The target was the hydrogenase maturation factor HypC from Helicobacter hepaticus.

Target sequence: MCLAIPSKVVEIKDNNMAVVDTLGVSREASLDLLNESVNIGDWVLLHIGYVMSKIDEESARESLRLYEQILQSMQEEENERIEANK

Starting nanobody, numbered sequentially along the chain: EVQLVESGGGLVQPGGSLTLSCAASGFDFSLYEMAWYRQAPGKKRELVAGVDGFGNPLYMDSVKGRFTISRDNAKNSVYLQMNSLRAEDTAVYYCAADNILYADGRYWGQGTLVTVSS

Here is the predicted structure of the unmutated complex.
Amino acid sequence: MCLAIPSKVVEIKDNNMAVVDTLGVSREASLDLLNESVNIGDWVLLHIGYVMSKIDEESARESLRLYEQILQSMQEEENERIEANK
Amino acid sequence: EVQLVESGGGLVQPGGSLTLSCAASGFDFSLYEMAWYRQAPGKKRELVAGVDGFGNPLYMDSVKGRFTISRDNAKNSVYLQMNSLRAEDTAVYYCAADNILYADGRYWGQGTLVTVSS
């Protein structure tokens, strides 16, 4: 499973940092490894706290749909585990 | 409960090697990005290397070519092989686990000291 999840740039900060939104959760990410500029509203792939590349919005939304399905499956498995441990 | 336990730190001469290990428990290890950070006295904690759930690594330029990160999902462990060590690598090294899909996201270990000195 790849943890490089699409995120949307919501703020550009000093020191080559950005704030990105991943499924409603904001995090800081470094732009130090990216060889191109970003703008607010751009979609990016985030890896281990670093922005790795830009991606187009259609690809980002499709990837997020898949990750949401994975997250829902993980939550269902966790709920089943908790129930079994009663 | 989540636990990350680092080991393998110590005193080593410049040019030497060490392997750090981090044993993880209390979460679904295969779904987490794993990383090593370090903090030298008087400096901010900085990323050294990380590895995603597929085994794809990321290295900071300061360690690229000298350090190798790896993970063993069967043993819930992540490793940092440190070669060609330099005085500037002296720091407390911390194991971290992060899953960006969860809002409360990141866990830290207690740290293991690496001292590189002649």

Every structure and every effect on binding described here was computed, not measured, and reflects how a structure prediction model judged the interface.

The first candidate changed the binder's alanine 103 to glutamine, in the CDR3 loop, and scored about the same as the starting design. Neither version could be placed on HypC with confidence, so there were no reliable contacts to compare. The starting design remained the parent, the best design so far and the basis for the next candidate.

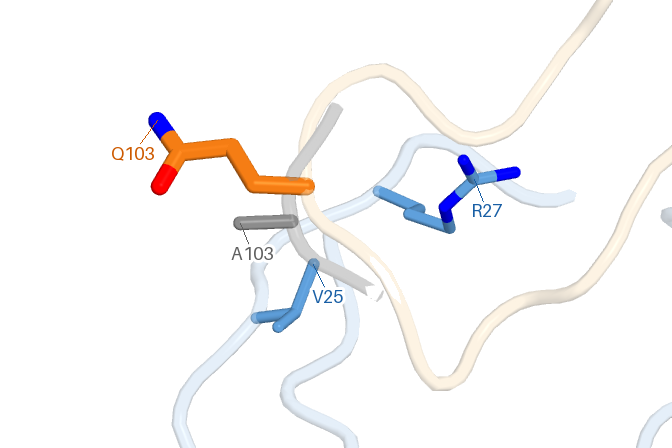
Alanine 103 to glutamine, with the old side chain in gray, the new one in orange and the target's Val25 and Arg27 in blue. Dashes in these pictures mark polar contacts in a single prediction; a bond that most other predictions lack is treated as absent in the text.

Changing leucine 58 to tryptophan in CDR2, together with asparagine 99 to valine in CDR3, left predicted affinity just as poor. Both changes added hydrophobic surface, but the binder's position stayed uncertain, and neither was kept.

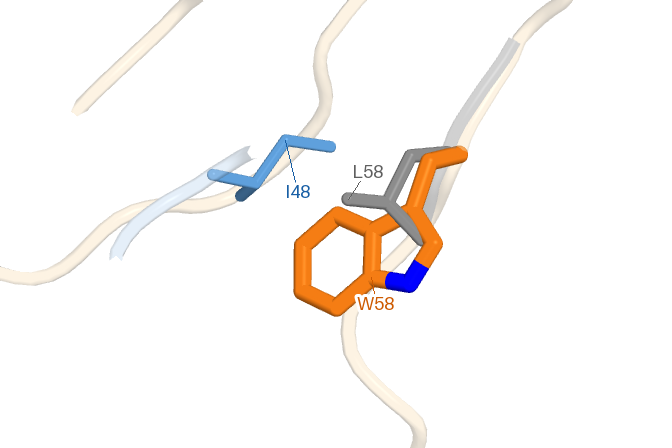
Leucine 58 to tryptophan beside the target's Ile48, with the old binder laid onto the new pose.

The next candidate paired phenylalanine 54 to methionine in CDR2 with leucine 101 to phenylalanine in CDR3. It fared as poorly in silico as the parent. Removing an aromatic ring from one loop and adding one to the other produced no dependable binding mode, and the pair was dropped.

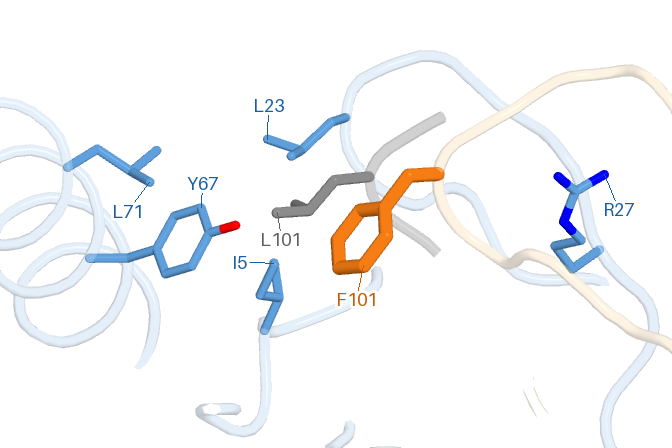
Leucine 101 to phenylalanine, shown with the target's Ile5, Leu23, Arg27, Tyr67 and Leu71.

Alanine 103 to glutamate scored about level with the parent. A negative charge at this CDR3 position did no more to settle the binder than the neutral glutamine had, so alanine stayed.

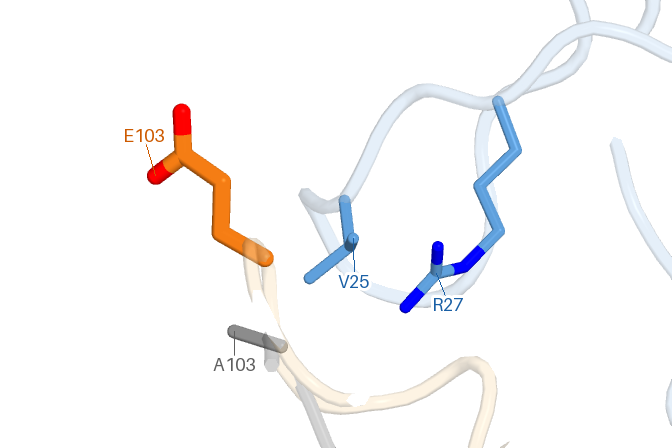
Alanine 103 to glutamate, shown with the target's Val25 and Arg27.

In CDR2, aspartate 52 to histidine gave a predicted affinity as low as before. The exchange of a small acid for a largely neutral ring left the docking unresolved, and it was not carried forward.

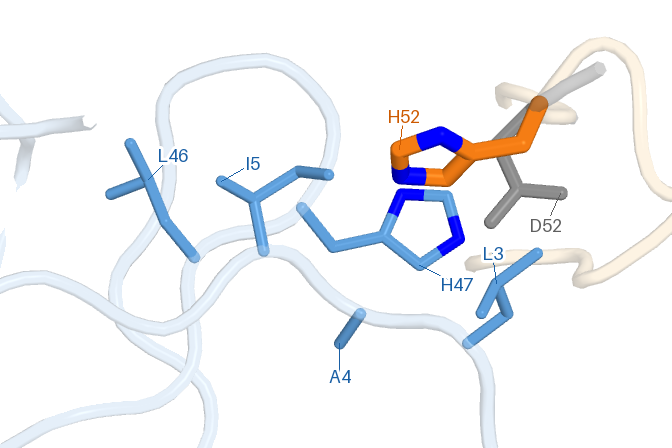
Aspartate 52 to histidine with the target's Leu3, Ala4, Ile5, Leu46 and His47, the old binder overlaid on the new pose.

Aspartate 28 to serine, in CDR1, was predicted to stabilize the complex slightly. The binder now took up a definite position, in which Ser28 hydrogen-bonded to the target's Gln75 and rested against Glu78, both in a helix. An aspartate there would have faced a like charge on Glu78, so relief of that repulsion is a plausible explanation. This candidate became the parent.

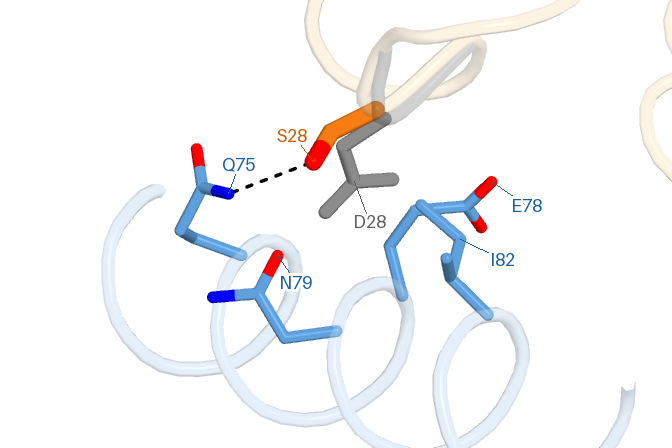
Aspartate 28 to serine with the target's Gln75, Glu78, Asn79 and Ile82, the old binder overlaid on the new pose.

With tyrosine 102 to lysine in CDR3, predicted affinity rose. Both residues hydrogen-bonded to the target's Arg27 through their backbone, an interaction that needs no particular side chain. Elsewhere, the binder's Ser28 lost its hydrogen bond to the target's Gln75. These contacts did not explain the gain, but Lys102 joined Ser28 in the parent.

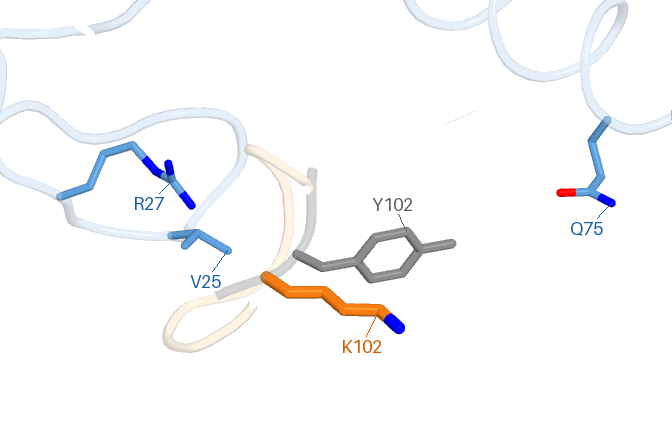
Tyrosine 102 to lysine, shown with the target's Val25, Arg27 and Gln75.

Glycine 50 to tryptophan, in CDR2, was predicted to destabilize the complex. Glycine had only grazed the target's Ile48, whereas tryptophan pressed against Cys2, His47, Ile48 and Met52. CDR1 also gained contacts with the target's His47 and Glu78. However, the binder's Glu33 came off the target's Ile48, and its Leu58 came off the target's Leu33 and Ile48. The bulky ring may have displaced packing more valuable than what it added, and the change was discarded.

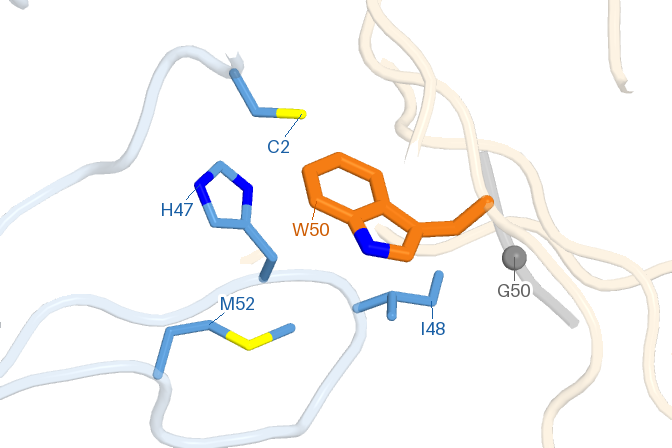
Glycine 50 to tryptophan among the target's Cys2, His47, Ile48 and Met52.

Next door, valine 51 to isoleucine made little difference to predicted affinity. Either side chain only brushed the target's Ile48. Other binder residues picked up contacts with the target's His47, Tyr67 and Thr22, while the binder's Asn56 lost a hydrogen bond to the backbone of the target's Met1. The rearrangement brought no net benefit, so valine stayed.

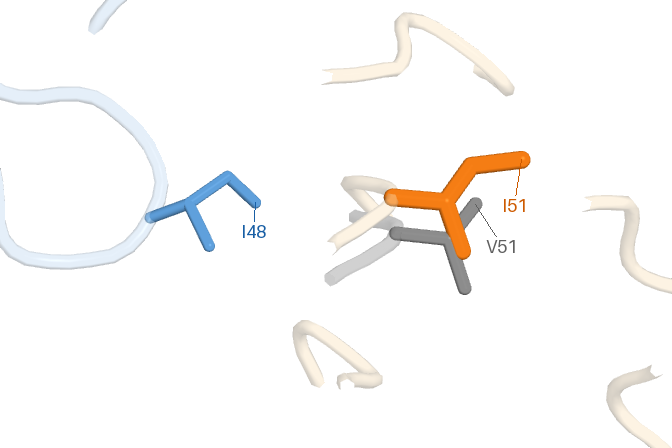
Valine 51 to isoleucine, shown with the target's Ile48.

A candidate combining glycine 50 to tyrosine and aspartate 52 to threonine scored about the same as the parent. The new tyrosine lay against the target's His47 and Ile48, but threonine hardly reached His47, where aspartate had packed. CDR1 gained hydrogen bonds, while some packing on the target's Leu3, Leu33 and Ile48 was lost. Gains and losses may have cancelled, though the two changes could not be judged separately. Neither was kept.

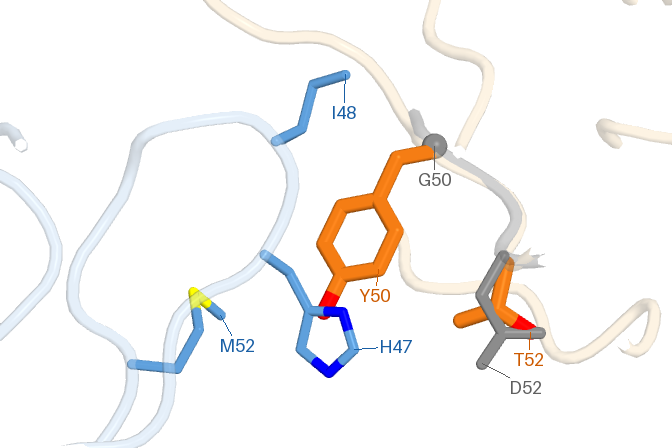
Glycine 50 to tyrosine and aspartate 52 to threonine with the target's His47, Ile48 and Met52, the old binder laid onto the new pose.

When the change was leucine 58 to threonine, predicted affinity fell. This CDR2 leucine had sat against a hydrophobic patch formed by the target's Leu33, Ile48 and Tyr50. With threonine, the binder could no longer be placed reliably. A shorter, more polar side chain probably could not cover the patch, and leucine was retained.

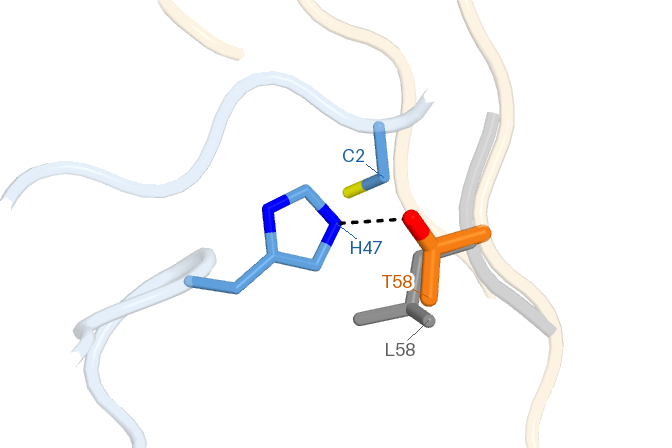
Leucine 58 to threonine with the target's Cys2 and His47, the old binder overlaid on the new pose.

Serine 30 to valine, in CDR1, performed on a par with the parent in silico. Serine had made only glancing contact with the target's Met74 and Glu78, and valine settled against Met74. Among other shifts, though, the binder's Leu31 traded that methionine for the target's Leu71, and its Ile100 lost a backbone hydrogen bond to the target's Arg27. Valine seemed mainly to redistribute contacts, and it was not adopted.

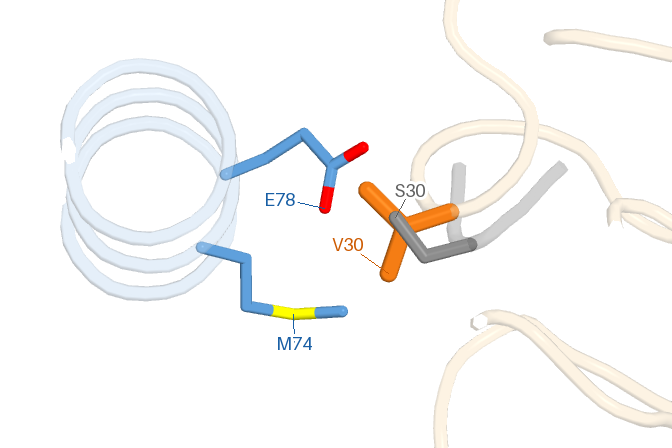
Serine 30 to valine, shown with the target's Met74 and Glu78.

Phenylalanine 54 to histidine scored below the parent. The phenyl ring in CDR2 had nestled against the target's Leu3, Ile70 and Met74, and without it the model found no convincing placement. Histidine is also aromatic, but it is smaller and much more polar, which likely made it a poor match for these greasy side chains. Phenylalanine stayed.

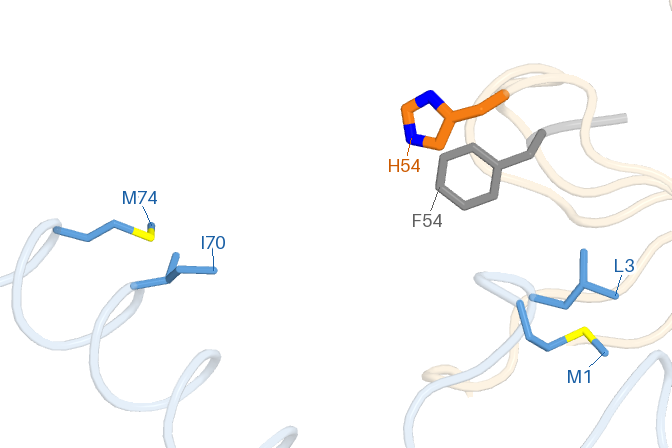
Phenylalanine 54 to histidine, shown with the target's Met1, Leu3, Ile70 and Met74.

Glycine 53 to isoleucine, also in CDR2, outperformed the parent in silico. Glycine had scarcely reached the target's Met74, while isoleucine packed against it. Burying more of the methionine apparently outweighed the loss of the hydrogen bond between the binder's Asn56 and the backbone of the target's Met1. Unlike valine at position 30, it added this contact without costing any packing elsewhere. Ile53 was carried forward.

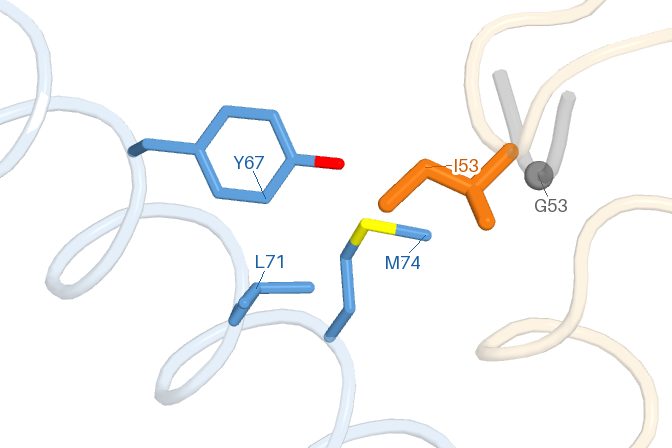
Glycine 53 to isoleucine, shown with the target's Tyr67, Leu71 and Met74.

Phenylalanine 29 to tyrosine left predicted affinity essentially unchanged. Neither ring at this CDR1 position made lasting contact with HypC, so the added hydroxyl had no evident partner there. Other binder residues gained contacts with the target's Met1, His47 and Glu78 to no clear effect, and the parent stood.

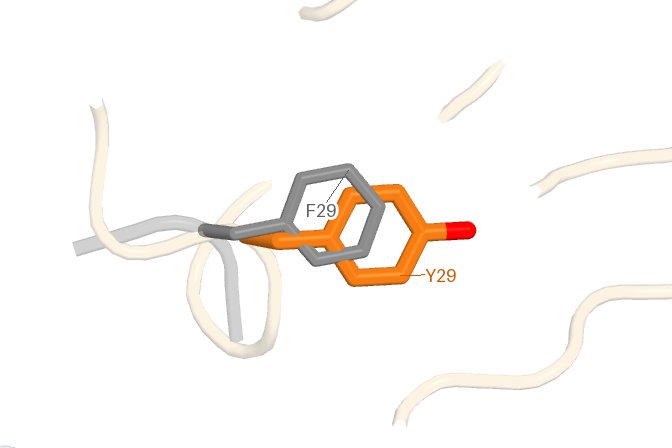
Phenylalanine 29 to tyrosine, with no target residue close enough to be drawn.

Another candidate combined leucine 31 to phenylalanine in CDR1 with lysine 102 to glutamate in CDR3, and its predicted affinity was higher than the parent's. Leucine had leaned on the target's Met74, and the larger ring extended along the helix to Gln75 and Glu78 as well. Glu102 gave up the backbone hydrogen bond to the target's Arg27 and only skimmed that residue and Val25, while the binder's Leu101 gained packing on the target's Thr22. Broader coverage of the helix could have helped, as could a negative charge near the arginine, but neither change was tested alone. Both were kept.

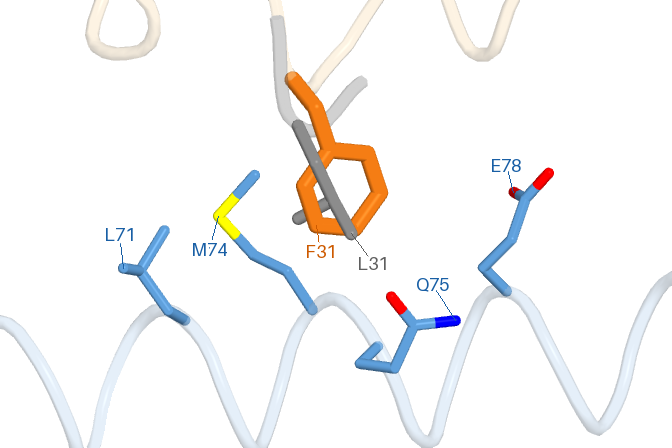
Leucine 31 to phenylalanine, shown with the target's Leu71, Met74, Gln75 and Glu78.

That candidate was the best of the series, differing from the starting design at Ser28, Phe31, Ile53 and Glu102. It scored far above the start, although confidence in its predicted interface was only moderate.

Final sequence: EVQLVESGGGLVQPGGSLTLSCAASGFSFSFYEMAWYRQAPGKKRELVAGVDIFGNPLYMDSVKGRFTISRDNAKNSVYLQMNSLRAEDTAVYYCAADNILEADGRYWGQGTLVTVSS

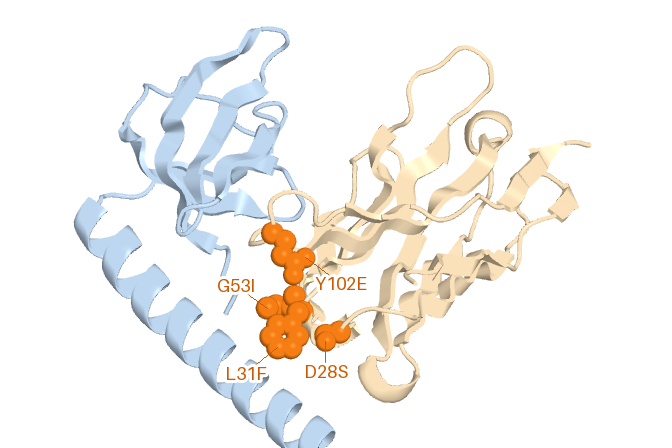
The whole final complex, with the target in pale blue, the binder in pale orange and the side chains that differ from the start as orange spheres.

Overall, the predictions favored a binder that covered two hydrophobic areas of HypC. The first centred on the target's helical stretch from Tyr67 to Glu78. There the binder's Ile53 and Phe31 met the target's Met74, and its Phe54 met the target's Leu3, Tyr67 and Ile70, so sizeable nonpolar side chains suited these positions. At the edge, position 28 did slightly better with a small neutral residue than with an acid, and in the final model its serine hydrogen-bonded to the target's Glu78.

The second area lay around the target's Ile48 and Tyr50. It called for a hydrophobic residue such as leucine at binder position 58, supported by Leu47 and Met60 from the framework. Alongside, the binder's Glu33 touched the target's Ile48, and its Asp52 and Pro57 backbone engaged the target's His47. In CDR3, Asp98 formed a salt bridge with the target's Arg27, while Ile100 and Leu101 supplied nonpolar packing, although none of these three was tested on its own.

The predictions argued against polar replacements at binder positions 54 and 58, tryptophan at 50 and aspartate at 28. They favored added bulk where it extended the existing packing, and showed no gain where it displaced other contacts.